The target is a cytochrome c domain-containing protein.

Target sequence: MPGTDGLSVDRPAIDQTAQPHWMRTGYKYFPYAAWQSGQWWVLRLNHGFPEHDLYSLFVDGTAIADITGNPSDPSPLVASVASLKPYSDPADQPALDAETATKIVNTVARYVSYGSEHNDPCISCSGNHDAMTGS

Starting binder: MEIKIGNYVFEFRRIPIDEDSGSYTLEIRIRDKNGNVIMAMIFDNPEDIEKIVEFAKSQGISDKSVEQLKILLEAYLALLQ

Co-folded model of the target and the binder:
């Protein structure tokens, strides 16, 4: 079988010093997104927590990192996630308009299950497989 | 999973209740900076949050870190539903 090509593609670089302004999408499984550095950053809520981190970060549809927020983390990105609840209170974060939220979530909707971004979806994890389920 | 909160490490471990059903509960262990387990309990209801939070406060964990801990515990319970 042809394996991985002999070419190496650099992983997308993200600014670890970023402090995204997270906004609510209205979707249960991808509840937060932020416009950062010309890209949409999207958080998947991982229903397998604590076997997996509470969130996974996708940038323009590519999985970049698993994040459980920590307000004392030296990374402003990790610290920015610390106050995000799975089912946010509208008073805590502003909402994206519905059309924008739908477009963003559609780019990652196929990755609702933890590990599906690596073709290895977690079979034992609970949760709804429909990323477009509202929160 | 292990989560550092202040100078303590909170270890979250799923414990099987019934192998046939695949049901689990959560055990939380708290380790001090030397690795000693100073608290262990089964976490399965909202009242357990208060116990863990009060323990963390008694150990001098900052209000900011206690709020993070509370958010994570509430997230776990919410995800079970």
């Amino acid at each position: 079988m042809p394996g991985t090509d002999g070419l190496s593609v650099d992983r997308p670089a993200i600014d670890q010093t970023a402090q995204p302004h997270w906004m609510r999408t209205g979707y249960k499984y991808f509840p937060y997104a932020a416009w950062q550095s010309g890209q949409w950053w999207v958080l998947r809520l991982n229903h397998g927590f604590p076997e997996h981190d509470l969130y996974s970060l996708f940038v323009d549809g590519t999985a970049i990192a698993d994040i459980t927020g920590n307000p004392s983390d030296p990374s402003p990105l990790v610290a920015s996630v610390a106050s995000l609840k799975p089912y946010s209170d509208p008073a805590d974060q502003p909402a994206l308009d519905a059309e924008t939220a739908t477009k963003i979530v559609n780019t990652v909707a196929r990755y609702v299950s933890y590990g599906s971004e690596h073709n290895d979806p977690c079979i034992s994890c609970s949760g709804n497989h429909d990323a477009m389920t509202g929160s | 999973m292990e989560i550092k909160i202040g100078n303590y490490v909170f270890e979250f471990r799923r414990i099987p209740i019934d192998e046939d059903s695949g049901s689990y509960t959560l055990e939380i262990r708290i380790r001090d900076k030397n690795g000693n387990v100073i608290m262990a309990m089964i976490f399965d209801n909202p009242e357990d949050i208060e116990k863990i939070v009060e323990f963390a406060k008694s150990q001098g964990i900052s209000d900011k870190s206690v709020e993070q801990l509370k958010i994570l515990l509430e997230a776990y319970l919410a995800l079970l539903q």

All structures and binding effects described here are computed estimates, and none has been checked by experiment.

What happens when the binder takes the mutation Arg14→Glu, on its second strand?

Result: The mutation is predicted to impair binding greatly, and the starting design remains the running best. Arg14 forms a salt bridge with target Glu51, whereas the Glu14 design cannot be placed reliably on the target. Repulsion between the two acids is a likely cause.

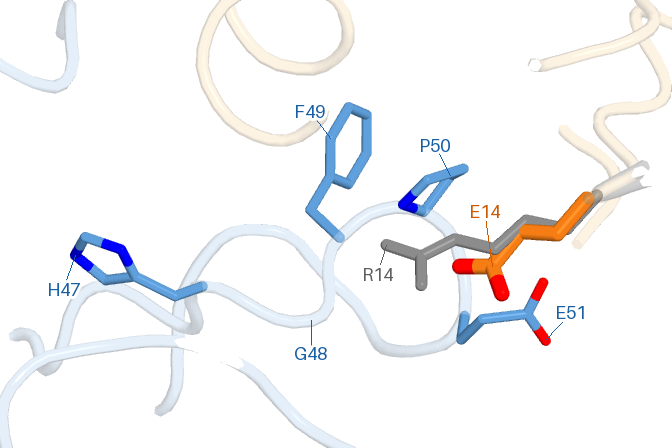
Arg14→Glu is laid onto the earlier pose near target Phe49, Pro50 and Glu51, with the old side chain gray, the new one orange and target residues blue. The close-ups each come from a single predicted structure, whose polar contacts are dashed; only those that persist from model to model count as bonds in the text.

How does Ile3→Glu fare on the binder's first strand?

Result: The modelled interaction gets much weaker, so Ile3 stays. It rests against target Phe49, while glutamate finds no lasting partner. The binder shifts, gaining a salt bridge from its Glu74 to target Lys85, but its Met1 leaves target Phe49 and Thr68, and its Phe12 leaves target Pro50. A charge seems ill suited to this nonpolar patch.

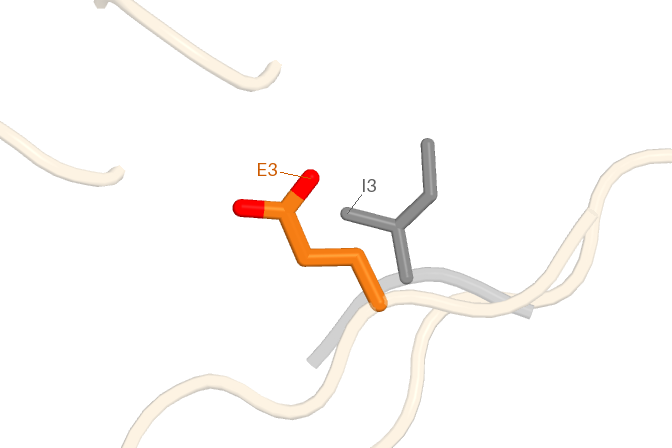
Ile3→Glu is shown with the old binder laid onto the new pose.

What does Glu74→Met do in the binder's second helix?

Result: This design is far superior by the score and becomes the running best. Glu74 has no consistent target contact, but Met74 lies against target Tyr87, and binder Glu67 gains a salt bridge to target Lys85. The site may prefer a long, flexible side chain with no negative charge.

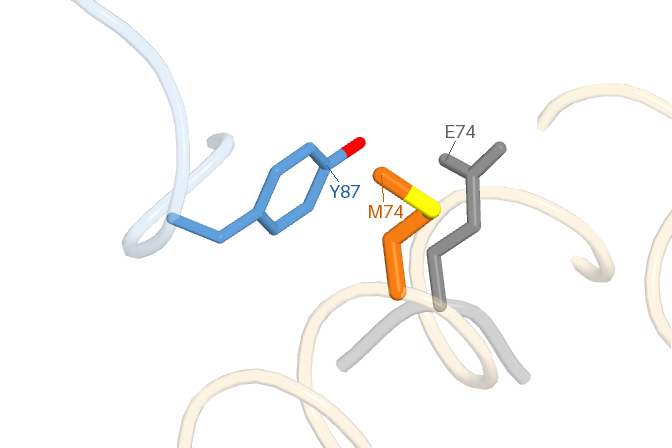
Glu74→Met is shown beside target Tyr87.

With Met74 carried forward, what follows from Met1→Pro on the binder's first strand?

Result: The modelled interaction weakens sharply, and the mutation is dropped. Met1 spans target Phe49, Pro50 and Asp53; proline reaches only Pro50, and the binder moves. Its compact ring probably cannot cover the same surface.

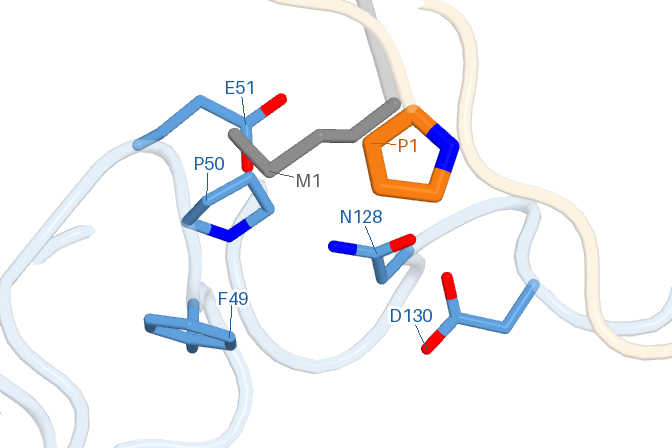
Met1→Pro appears near target Phe49, Pro50 and Glu51, with the old binder laid onto the new pose.

What is the effect of Ala78→Glu in the binder's second helix?

Result: It is predicted to impair binding severely, so Ala78 is kept. The alanine sits against target Tyr87, and with glutamate no trustworthy bound arrangement emerges. A larger, charged group may not fit beside that ring.

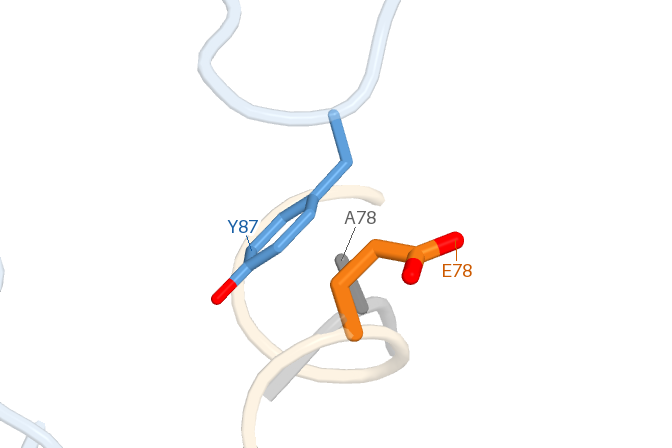
Ala78→Glu is shown with target Tyr87.

How does the binder respond to Phe12→Leu on its second strand?

Result: The design is far inferior by the score and is set aside. Phe12 presses against target Pro50, which leucine only grazes, and binder Leu26 loses its contact with that proline too. Aromatic faces often stack well on proline rings, which may explain the preference.

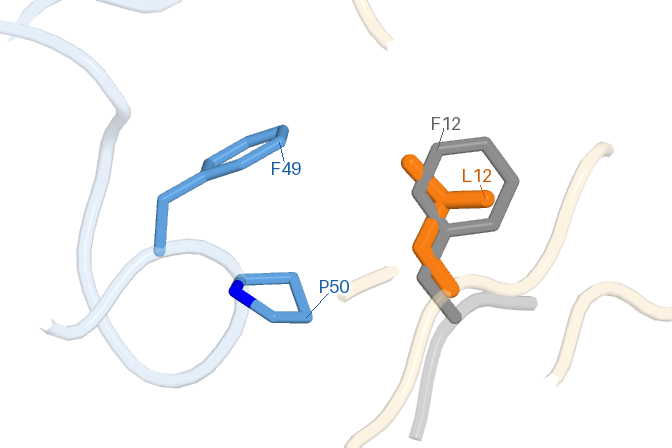
Phe12→Leu is shown beside target Phe49 and Pro50.

What comes of Gln68→Phe in the binder's second helix?

Result: The modelled interaction gets stronger, making this the running best. Gln68 hydrogen-bonds to the backbone of target Gly69 and touches target Asn70 and Pro71. Phenylalanine gives up the bond but lies against all three and reaches target Ala82. The broader packing appears to outweigh both that loss and a lost contact between binder Leu72 and target Thr68.

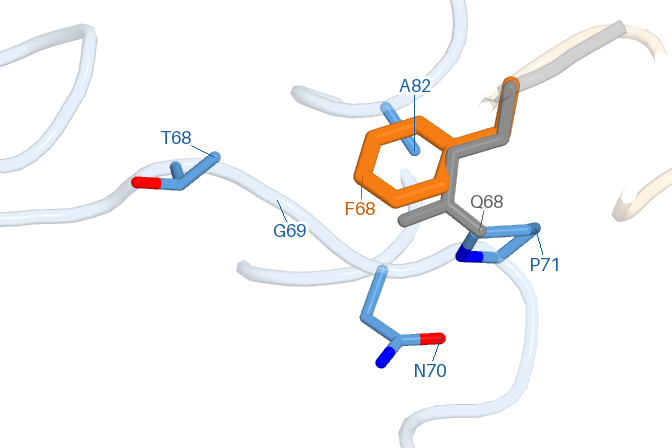
Gln68→Phe is shown among target Gly69, Asn70, Pro71 and Ala82.

What does Met1→Pro do now that the binder carries both Phe68 and Met74?

Result: It is again predicted to impair binding greatly, and Met1 stays. Proline keeps target Pro50 but trades target Phe49, Asp53 and Thr68 for Ala131, Met132 and Thr133. In the shifted pose, binder Ile3 meets target Phe49, but binder Lys4 loses its backbone hydrogen bond to target Asn70, and binder Arg14 and Leu26 leave target Pro50. The new contacts apparently do not compensate.

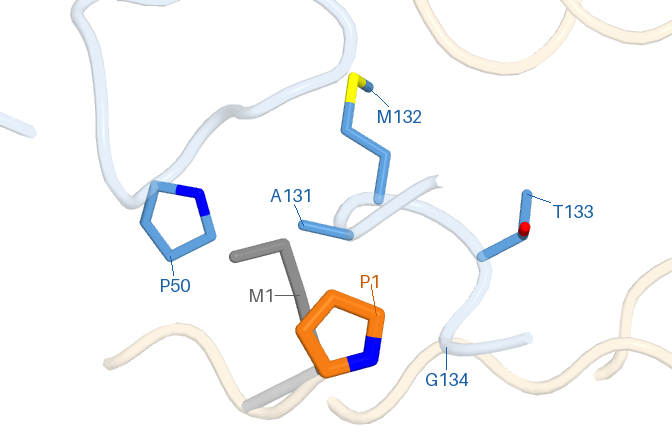
Met1→Pro appears near target Pro50, Ala131, Met132 and Thr133, with the old binder laid onto the new pose.

How does Leu79→Ile, in the binder's second helix, compare?

Result: The design is about level by the score, and Leu79 is retained. Both side chains touch target Leu45 and His47. Isoleucine loses target Phe49 and adds a backbone hydrogen bond to His47, while binder Arg14 stops packing against target Glu51. These changes may roughly cancel.

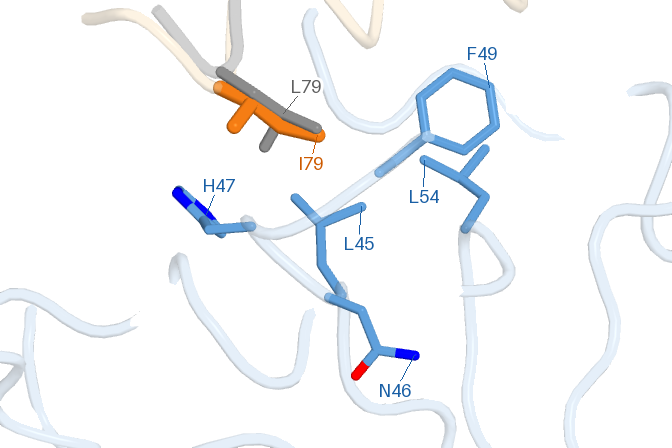
Leu79→Ile is shown with target Leu45, His47 and Phe49.

What about Ile71→Thr in the same helix?

Result: The modelled interaction gets weaker, so Ile71 remains. It nestles against target Ser83 and Lys85, whereas threonine merely brushes target Leu84 and Lys85. Binder Leu79 also parts from target Phe49. The smaller, more polar side chain probably fills this space less well.

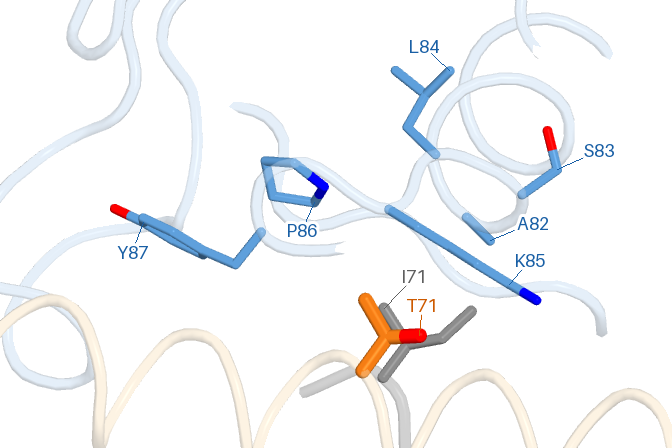
Ile71→Thr is shown beside target Ser83, Leu84 and Lys85.

What happens with Ala40→Val on the binder's fourth strand?

Result: Predicted binding is essentially unchanged, and the running best stands. Neither residue makes a persistent contact with the target, which probably explains the indifference.

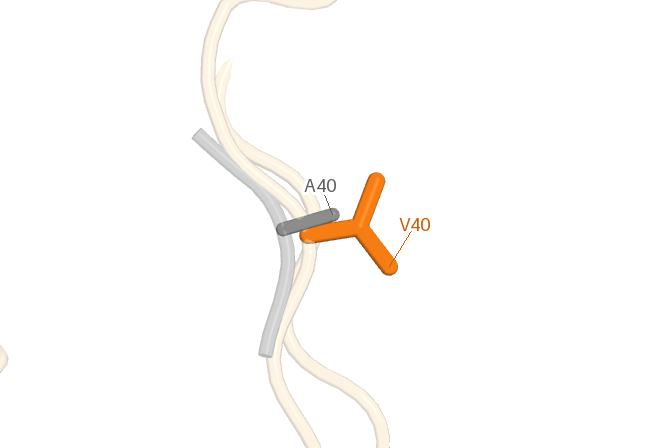
Ala40→Val is shown with no target residue near enough to draw.

How does Met74→Tyr fare in the binder's second helix?

Result: The design is far inferior by the score, and Met74 stays. Both residues lie against target Tyr87, so the contacts do not explain the drop. A rigid, bulky ring may be harder to accommodate than a flexible chain.

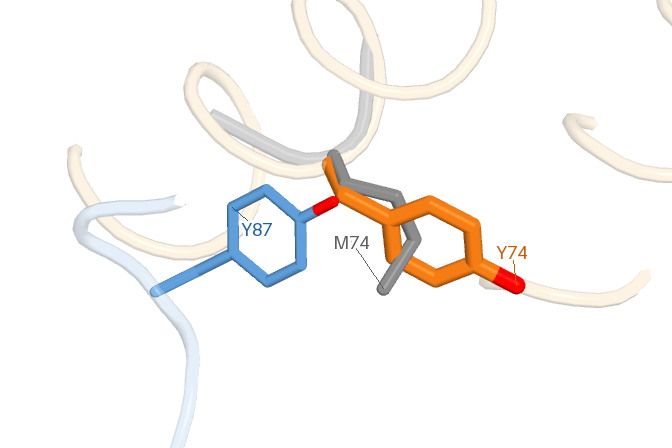
Met74→Tyr is shown next to target Tyr87.

What does Met74→Arg do at the same position?

Result: The modelled interaction holds about steady, and methionine is kept. Arginine exchanges the contact with target Tyr87 for packing and a salt bridge with target Asp89, while binder Glu67 loses its bridge to target Lys85. The nearby Asp89 might also explain why the original glutamate fares poorly here.

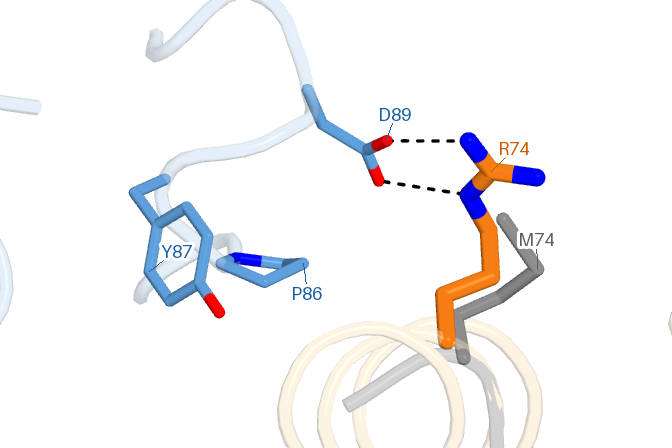
Met74→Arg is shown with target Pro86, Tyr87 and Asp89.

What is the effect of Leu72→Pro, also in the binder's second helix?

Result: It is predicted to impair binding heavily and is discarded. Leu72 leans on target Phe49, which proline scarcely reaches. Binder Lys4, Lys64 and Phe68 also lose their respective contacts with target Asn70, Pro71 and Gly69. Lost nonpolar bulk probably matters, perhaps compounded by distortion of the helix.

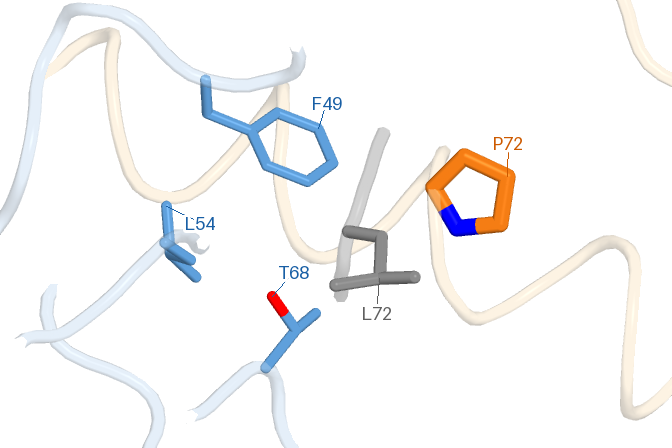
Leu72→Pro is shown near target Phe49, Leu54 and Thr68.

What follows from Phe12→Ile on the binder's second strand?

Result: The modelled interaction gets much weaker, so Phe12 stays. Isoleucine still touches target Pro50, but binder Arg14 and Leu26 no longer do, and binder Leu79 loses target Phe49. Taken with the leucine design, this suggests that the aromatic ring supports the surrounding packing.

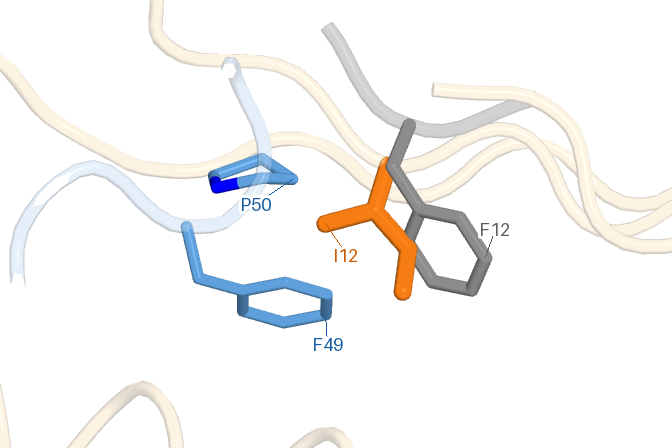
Phe12→Ile is shown beside target Phe49 and Pro50.

How does the binder respond to Leu72→Ala in its second helix?

Result: The design is far inferior by the score and is not kept. With leucine no longer there to meet target Phe49, no dependable pose is found. Alanine suits helices, so the missing side-chain bulk is the likelier cause.

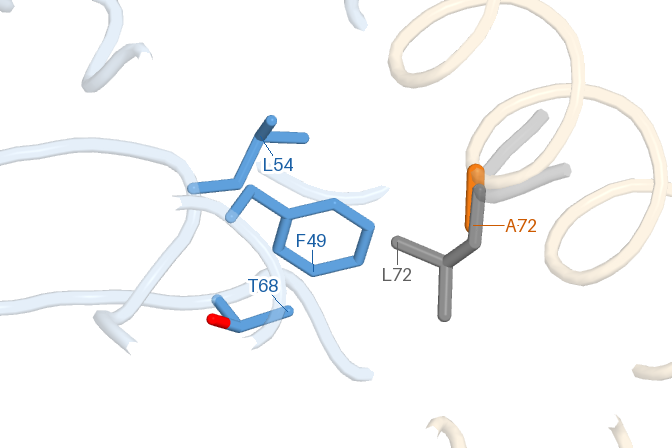
Leu72→Ala is shown with target Phe49, Leu54 and Thr68.

What comes of Glu67→Pro in that helix?

Result: The mutation is predicted to impair binding greatly, and Glu67 remains. Its salt bridge to target Lys85 disappears and proline makes no stable contact, although binder Arg14 gains a bridge to target Glu51. The Arg74 design loses the same Lys85 bridge at little net cost, so strain in the helix may contribute here.

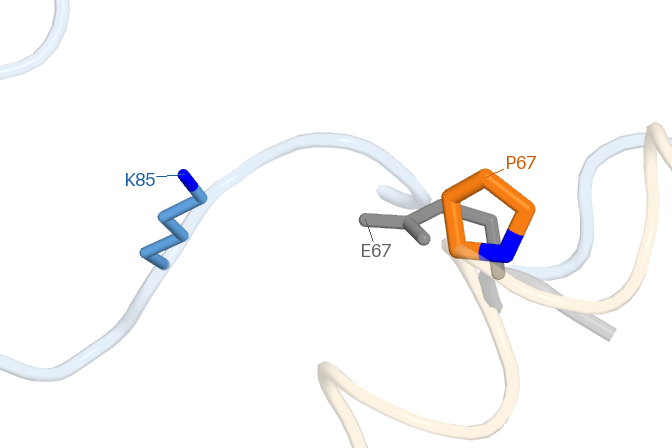
Glu67→Pro is shown beside target Lys85.

The best design overall carries Gln68→Phe and Glu74→Met. It is far superior to the start by the score, and its interface is predicted with confidence.

Final binder: MEIKIGNYVFEFRRIPIDEDSGSYTLEIRIRDKNGNVIMAMIFDNPEDIEKIVEFAKSQGISDKSVEFLKILLMAYLALLQ

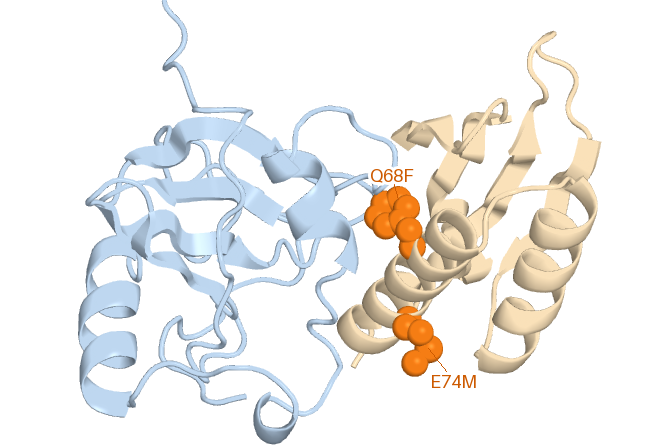
The final complex shows the target in pale blue and the binder in pale orange, with the Gln68→Phe and Glu74→Met side chains as orange spheres.

Against this target, the predictions favor a mostly nonpolar surface fitted around the loop residues Phe49 and Pro50. The binder covers them with Met1, Phe12, Leu26, Leu72, Tyr76 and Leu79. Position 1 favors methionine's reach, 12 an aromatic ring and 72 leucine's bulk, while 79 accepts leucine or isoleucine.

Along the binder's second helix, the predictions favor phenylalanine at 68 against target Gly69 to Pro71 and Ala82, and isoleucine at 71 against target Ser83 and Lys85. Near target Tyr87, they favor a small alanine at binder position 78 and a flexible methionine or arginine at 74. Binder Arg14 and Glu67 supply charges complementary to target Glu51 and Lys85.

In the binder, the predictions argue against glutamate at 3, 14, 74 or 78, proline at 1, 67 or 72, smaller side chains at 12, 71 or 72, and tyrosine at 74.